User: Which surface of the target, a type II toxin-antitoxin system RelE/ParE family toxin, does this nanobody cover?

Target: MNYTIEYYSEEVRLEVDQLPMGMRVRYQHLVERMEIYGSNLGEPHTSPFGDGLFELRIKGSDGIARVFYCTLTGKRIVMLHSFIKKTQKTPSAERKKAETRMKEVKHGW

Starting nanobody: QVQLVESGGGLVQAGGSLRLSCAASGFTSSSYTMAWFRRAPGKEREFVAAIVGSLGRTYYTDSVKGRFTISRDHAKNTVSLQMNSLRPEDTAVYYCAALPRIVRSRSEERYKYWGQGTRVTVSA

Backbone model:
């Protein structure tokens, strides 16, 4: 049974759609694998951050695209926040944004 | 520019059915929460139903569960509310609303875009 990929907002979908072409192709390939195998594809592609928070990494000529996502019940994967950085470290501000969005999508009424 | 336009309101007898439609333009609803709210005479606007994300997960206020069904037509970019077994207390102006995130909320202040409303009157 396949996993379903959702986007936190239209803005997040557009951010990914506007990645450089090489990164977009790699992103699509990784997403297709996530639809089959689930949220953890393993290093170097994905890294777990605890509580169901993950980071997808897509290397390209202009740096590394990073997409935070989370897992929800019912085989759902939600893309929360994307950015491109040339450094290896994820800035704390980007991680905090993803964590806040994860709480929102997991929060009930 | 995001626009929401409701239609399908009218007068109906108790026990009857009515279908509301909300035509959406200026966005693709799969990354939005679409909701119906209603305002009865002399009351505050209250949450009725929501449909969330590309999977179309649905949520309802307790008083309409089993009677109302929210649905979405991706091709027409419309959201509908099928209202069955209508009661006089369902009398209200019904509003379509959009929240540009795939999060659940019954709080009207979280919704960014609103239609002008369509009136539903249920007579005894």
């Amino acid at each position: 049974m396949n996993y379903t990929i959702e986007y936190y907002s239209e803005e997040v979908r557009l951010e990914v759609d506007q990645l450089p072409m090489g990164m977009r192709v790699r992103y699509q390939h990784l997403v297709e694998r996530m639809e089959i195998y689930g949220s953890n594809l393993g290093e170097p592609h994905t890294s777990p951050f605890g509580d169901g928070l993950f980071e997808l990494r897509i290397k390209g000529s202009d740096g590394i695209a990073r997409v935070f996502y989370c897992t929800l019940t019912g085989k759902r994967i939600v893309m929360l926040h994307s950015f491109i950085k040339k450094t290896q470290k994820t800035p704390s501000a980007e991680r905090k944004k993803a964590e806040t969005r994860m709480k929102e999508v997991k929060h009930g009424w | 520019q995001v626009q929401l336009v409701e239609s399908g309101g009218g007068l109906v007898q108790a026990g009857g059915s009515l279908r509301l439609s909300c035509a959406a333009s200026g966005f693709t609803s799969s990354s939005y929460t679409m909701a119906w709210f209603r305002r009865a005479p002399g009351k505050e606007r209250e949450f009725v139903a929501a449909i969330v994300g590309s999977l179309g997960r649905t949520y309802y206020t307790d008083s309409v569960k089993g009677r109302f069904t929210i649905s979405r037509d991706h091709a027409k970019n419309t959201v509908s509310l099928q209202m069955n077994s209508l009661r006089p207390e369902d009398t209200a102006v019904y509003y379509c609303a959009a929240l540009p995130r795939i999060v659940r909320s019954r709080s009207e202040e979280r919704y960014k875009y609103w239609g002008q409303g369509t009136r539903v009157t249920v007579s005894a």

Reply: It covers the target's strand residues T4, E6, Y7, R76 and V78, loop residues Y8 and S9, and helical E10 and R13. It also reaches helical E104 and V105 and the terminal W109. Numbering runs sequentially along each chain, without an antibody scheme. Every structure, gain, loss and tie here is a computational estimate, not a measurement.

User: Binder R101, in CDR3, rests against target Y8. Does R101->N make the nanobody less effective at binding?

Reply: No, it is predicted to be more effective, and this variant becomes the working design. N101 keeps the Y8 contact, adds a hydrogen bond to it and touches target S9. Binder I102 trades contact with target E6 and Y7 for V105. The short amide probably fits this loop better than a long, charged arginine.

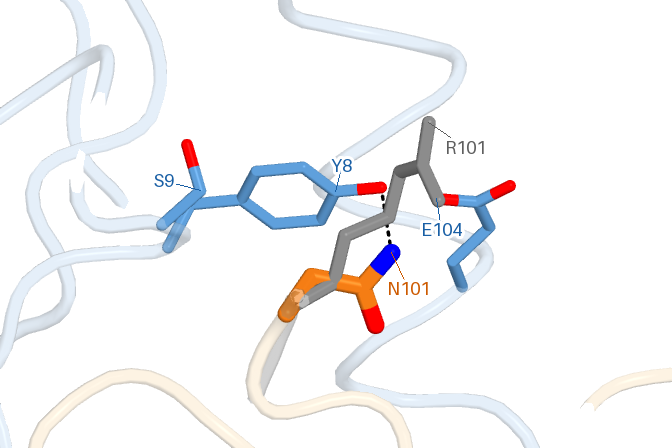
R101->N is shown with the old side chain in gray, the new one in orange, and target Y8, S9 and E104 in blue. In every panel, a dashed line is a polar contact in that particular model; the description keeps to bonds found in a majority of the models.

User: Binder S30, in CDR1, hydrogen-bonds to target R13. Which binds more tightly, the S30->Y variant or the working design?

Reply: Neither; they are predicted to be equivalent, so S30 stays. The tyrosine only grazes R13, suggesting that the serine's hydrogen bond is dispensable.

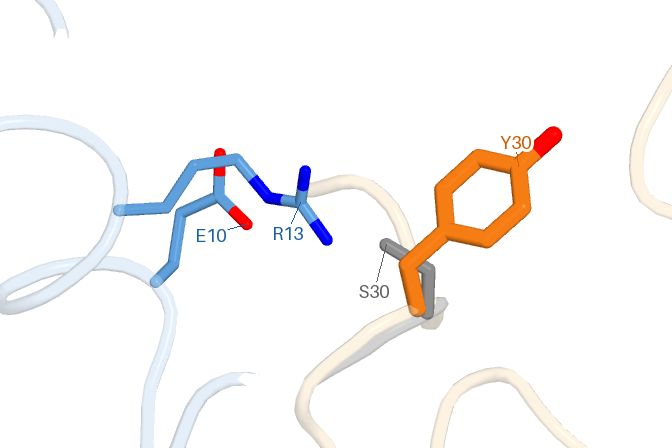
S30->Y is shown with target E10 and R13.

User: Binder N101 contacts target Y8 and S9, and R106, also in CDR3, lies against target W109. I need something at least as good as the working design. Does N101->G with R106->K clear that bar?

Reply: No, it falls far short in the prediction. No reliable bound arrangement emerges. Losing the amide's hydrogen bond may matter, but the two mutations' effects cannot be separated.

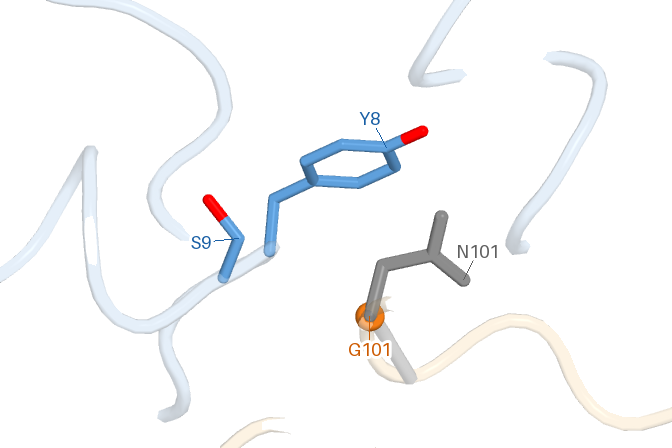
N101->G is shown with target Y8 and S9.

User: Binder S30 bonds to target R13, while L55 in CDR2 touches target T4, E6 and R76. How does S30->N with L55->Y stack up?

Reply: Roughly level in predicted binding, so neither is kept. N30 has no lasting contact, and Y55 retains T4 and E6. Another large side chain can apparently cover this strand.

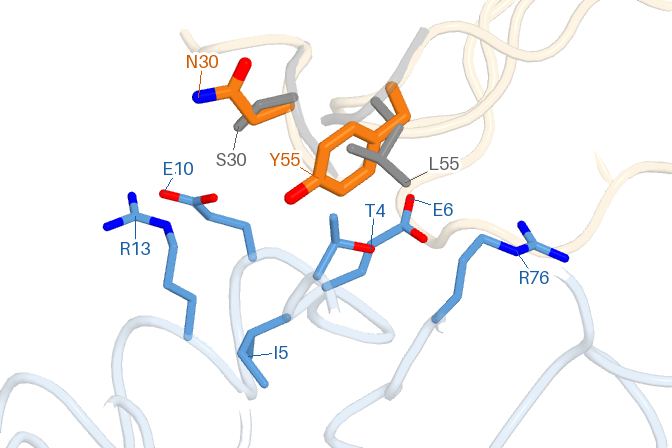
L55->Y and S30->N are shown with target T4, I5, E6, E10, R13 and R76.

User: Binder S105, in CDR3, just brushes target W109. What is the predicted effect of S105->G on binding?

Reply: Decline. It is a large one, and the complex cannot be modelled with confidence. Since the serine touches so little, it may support the loop's shape, which glycine would loosen.

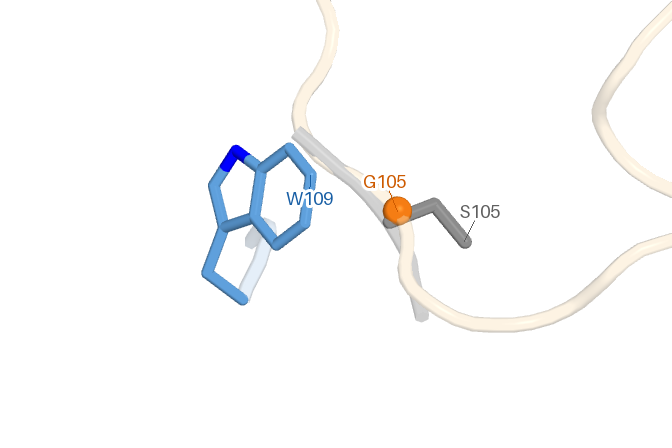
S105->G is shown with target W109.

User: In the working design, CDR3's R110 only grazes target E104. Does R110->K make the binder less effective?

Reply: No, it is predicted to be equally effective, and R110 stays. Lysine makes no stable target contact, but it preserves the charge, and there seems to be little contact to lose.

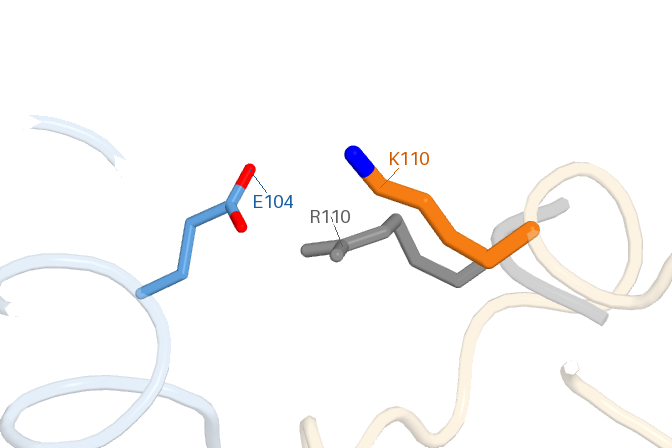
R110->K is shown with target E104.

User: Back at binder S105, with its faint touch on target W109, which binds more tightly, S105->I or the working design?

Reply: The working design does, by prediction. The variant's placement is uncertain, so contacts offer no explanation. Isoleucine may be too bulky, or the loop may need a hydroxyl.

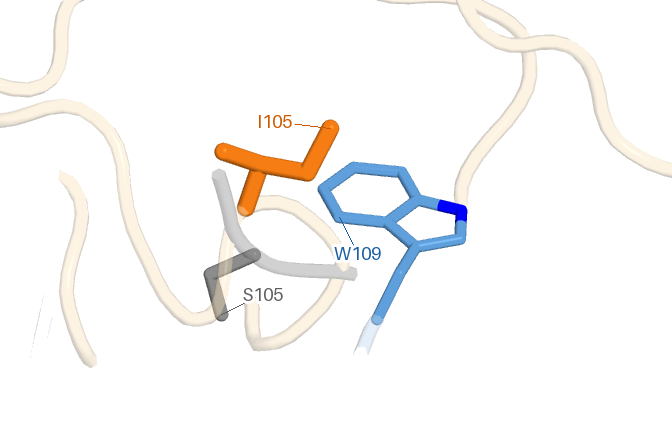
The S105->I variant is laid onto the earlier design's pose, beside target W109.

User: Binder R106 lies against target W109. Does R106->P at least match the working design?

Reply: No, its predicted binding falls short. Proline holds no steady contact with the target. It probably costs the packing of a long side chain against the indole ring, and may also distort CDR3.

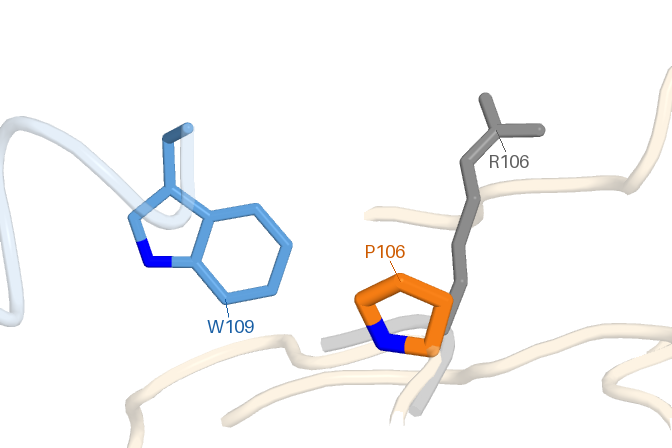
R106->P is shown with target W109.

User: Binder R57, in CDR2, touches target R76, bringing two positive charges together. How does R57->T compare?

Reply: About level in computed binding, so R57 remains. Threonine scarcely reaches R76, and relief from repulsion may offset the lost packing.

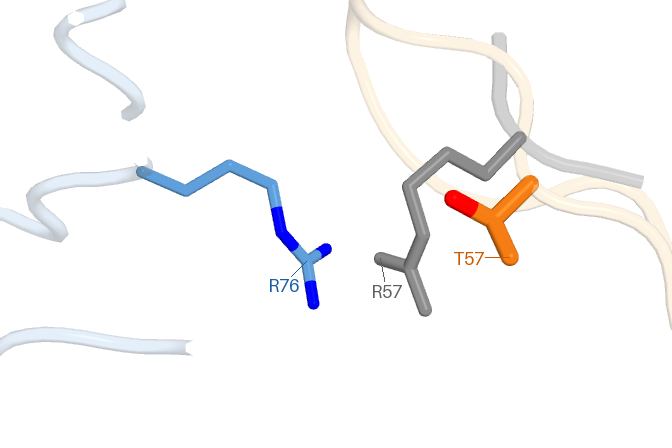
R57->T is shown with target R76.

User: Binder S105 still skims target W109. What verdict describes the predicted effect of S105->T?

Reply: Improvement. T105 joins the working design. It too only skims W109, but in CDR1, T28 gains hydrogen bonds to target E10 and S31 gains one to the backbone of target Y7. The local contacts do not explain this. Threonine may steady CDR3 by adding a branch while staying small and keeping the hydroxyl.

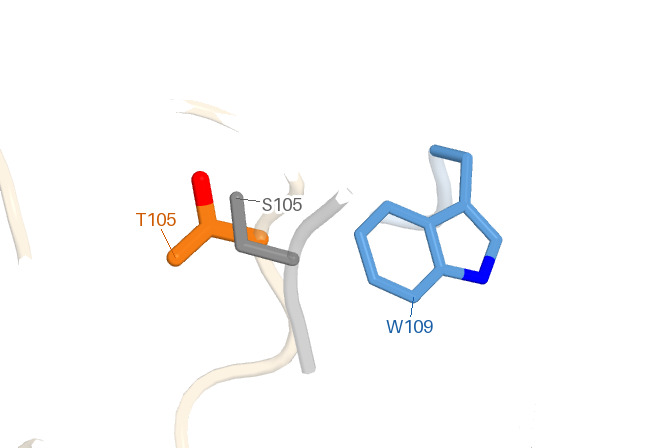
S105->T is shown with target W109.

User: Binder I102, in CDR3, nestles among target E6, Y8, V78 and V105, with a backbone-to-backbone hydrogen bond to Y8. Does I102->M make binding less effective?

Reply: Yes, far less effective by prediction, with no dependable model of the complex. This largely nonpolar site may need isoleucine's compact, branched shape, which the longer, more flexible methionine lacks.

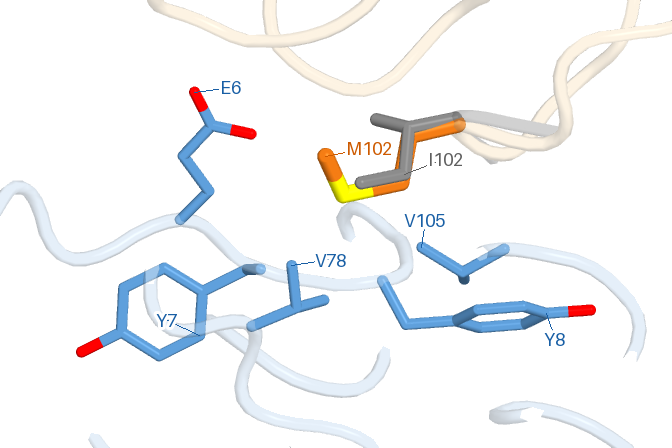
I102->M is shown with target E6, Y7, Y8, V78 and V105.

User: Binder L55 covers target T4, E6 and R76. Which holds more tightly, L55->G or the working design?

Reply: The working design is expected to. Glycine hardly reaches E6, binder S54 loses its hydrogen bond to that residue, and binder T28 loses its backbone bond to target E10. Since tyrosine is tolerated here, the position appears to need bulk.

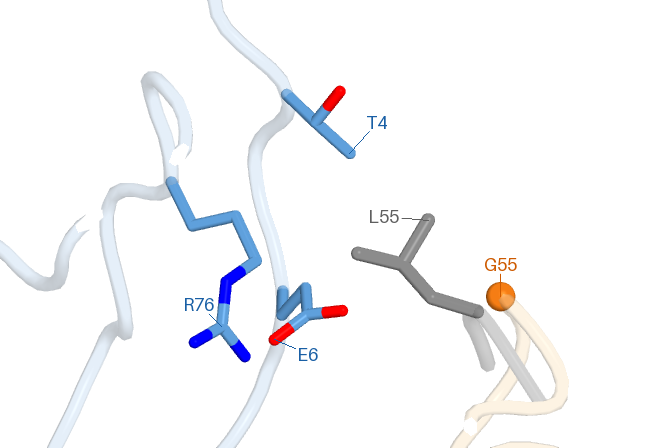
L55->G is shown with target T4, E6 and R76.

User: In CDR1, S29 lightly touches target E10 and R13, and Y32 has no lasting target contact. Is S29->G with Y32->N at least as good as the working design?

Reply: Yes, it surpasses it in predicted binding, and both mutations carry forward. G29 only brushes E10, and N32 has no steady partner on the target. However, the hydrogen bonds to E10 move from binder T28 to the backbone of S30 and to S31, while binder S54 loses its bond to target E6. CDR1 may settle into a better shape, though neither mutation can be credited alone.

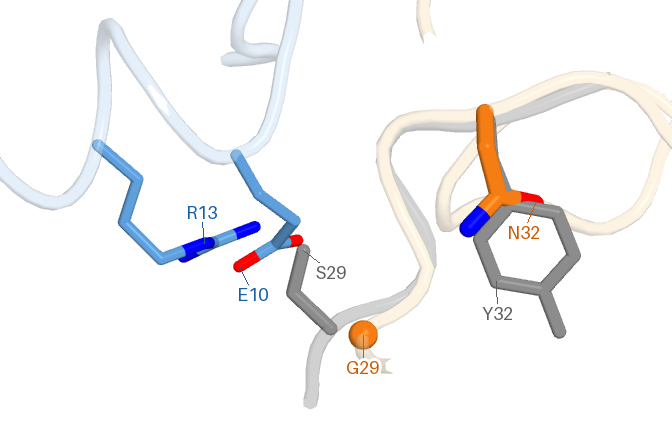
S29->G and Y32->N are shown with target E10 and R13.

User: Binder G29 now sits at the edge of target E10. How does G29->E stack up against the working design?

Reply: Behind it, in the prediction. E29 finds no stable contact, binder S30 and S31 lose their backbone bonds to E10, and S31 leaves target Y7. Binder L55 and I102 do regain target R76 and V105, respectively. Repulsion between the glutamates, or the loss of glycine's flexibility, may displace CDR1.

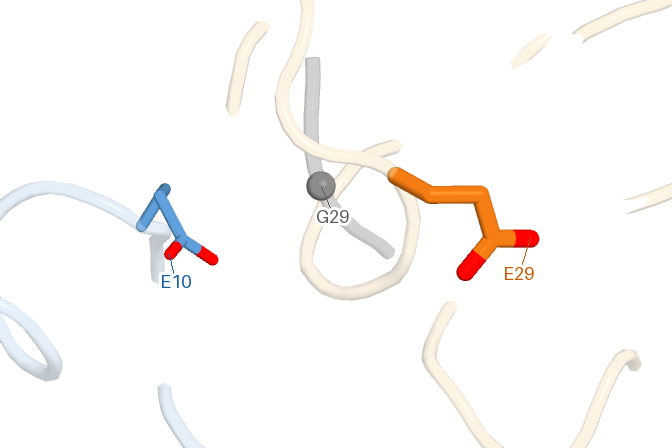
G29->E is shown with target E10.

User: In CDR3, V103 rests on target Y8 and E104, and R110 now forms a salt bridge with E104. What is predicted for V103->P with R110->S?

Reply: Decline. The drop is steep, and no trustworthy bound structure results. Proline may bend the loop, and serine cannot form the salt bridge, but either mutation could be responsible.

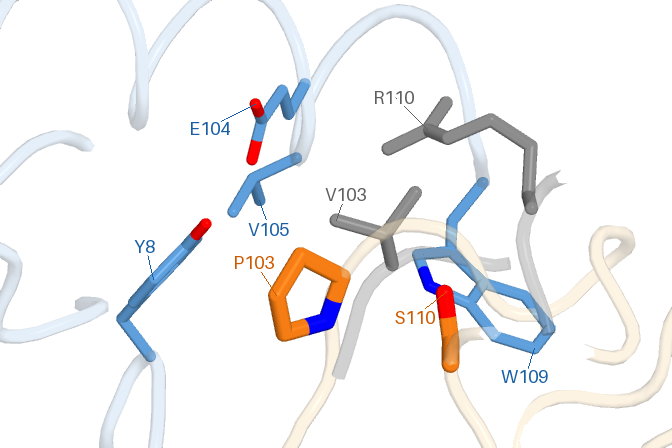
V103->P and R110->S are shown with target Y8, E104, V105 and W109.

User: Binder T28 in CDR1 grazes target E10, and binder R104 in CDR3 presses against target W109. Does T28->H with R104->W make the binder less effective?

Reply: Yes, it is predicted to be less effective. H28 still grazes E10, while W104 only skims W109. Binder F47 and R106 also lose W109, and R110 loses its salt bridge to target E104. The bulky ring may disrupt the packing around W109, though its effect is not isolated.

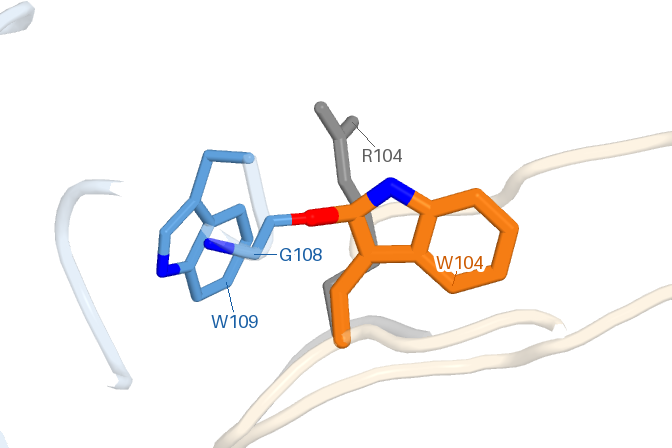
R104->W is shown with target G108 and W109.

User: Binder N101 both touches and hydrogen-bonds to target Y8. Which binds more tightly, N101->I or the working design?

Reply: The prediction favors the working design. Isoleucine still touches Y8 but loses the hydrogen bond. Binder F47 loses target W109 and binder V103 loses Y8, although CDR2 gains backbone bonds to target E6 and contact with R76. A short polar side chain seems to serve better here than nonpolar packing alone.

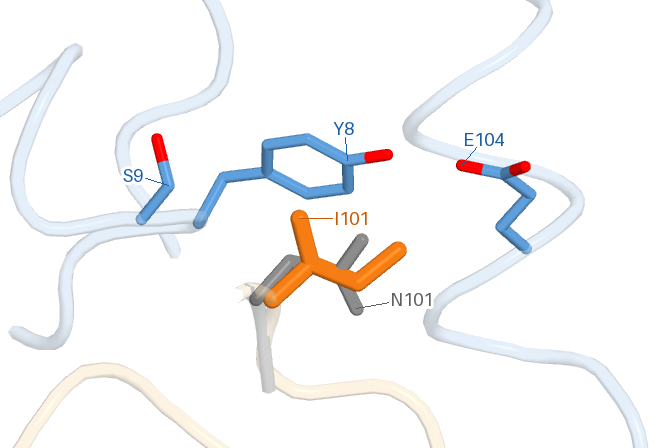
N101->I is shown with target Y8, S9 and E104.

User: Which design comes out best overall?

Reply: The one carrying S29->G, Y32->N, R101->N and S105->T. Its predicted binding is far better than that of the starting nanobody, and its interface is modelled with confidence.

Final design: QVQLVESGGGLVQAGGSLRLSCAASGFTGSSNTMAWFRRAPGKEREFVAAIVGSLGRTYYTDSVKGRFTISRDHAKNTVSLQMNSLRPEDTAVYYCAALPNIVRTRSEERYKYWGQGTRVTVSA

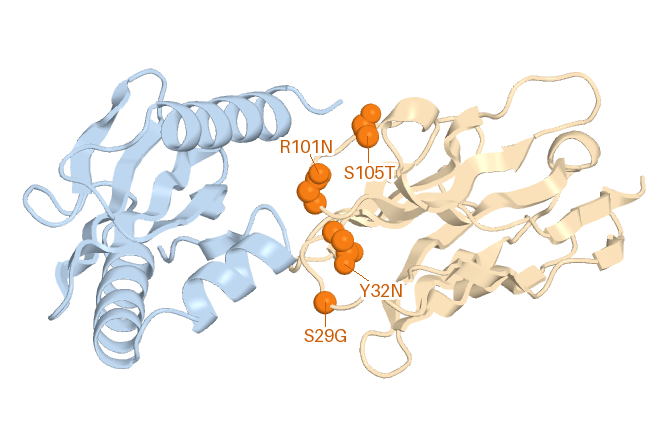
The whole final complex shows the target in pale blue and the binder in pale orange, with side chains that differ from the start as orange spheres.

User: What does this target want from a binder?

Reply: The predictions favor a closely fitted CDR3 around target Y8: a short hydrogen-bonding amide at binder 101, a branched isoleucine at 102 reaching target V78, and V103 alongside. They also favor keeping binder F47, Y59, R104 and R106 against target W109. Binder 105 does best with a small hydroxyl-bearing side chain, especially threonine, despite making little contact.

Outside CDR3, they favor a bulky residue at binder 55 over target T4 and E6, and the G29 and N32 pair, with which binder S30 and S31 bond to target E10. The side chains at binder 30 and 57 look tolerant, and lysine can stand in at 110.

The predictions argue against glycine at binder 55 or 105, isoleucine at 101 or 105, methionine at 102, proline at 106 and glutamate at 29. Glycine at 101, proline at 103 and tryptophan at 104 are also suspect, though each appears only alongside another mutation.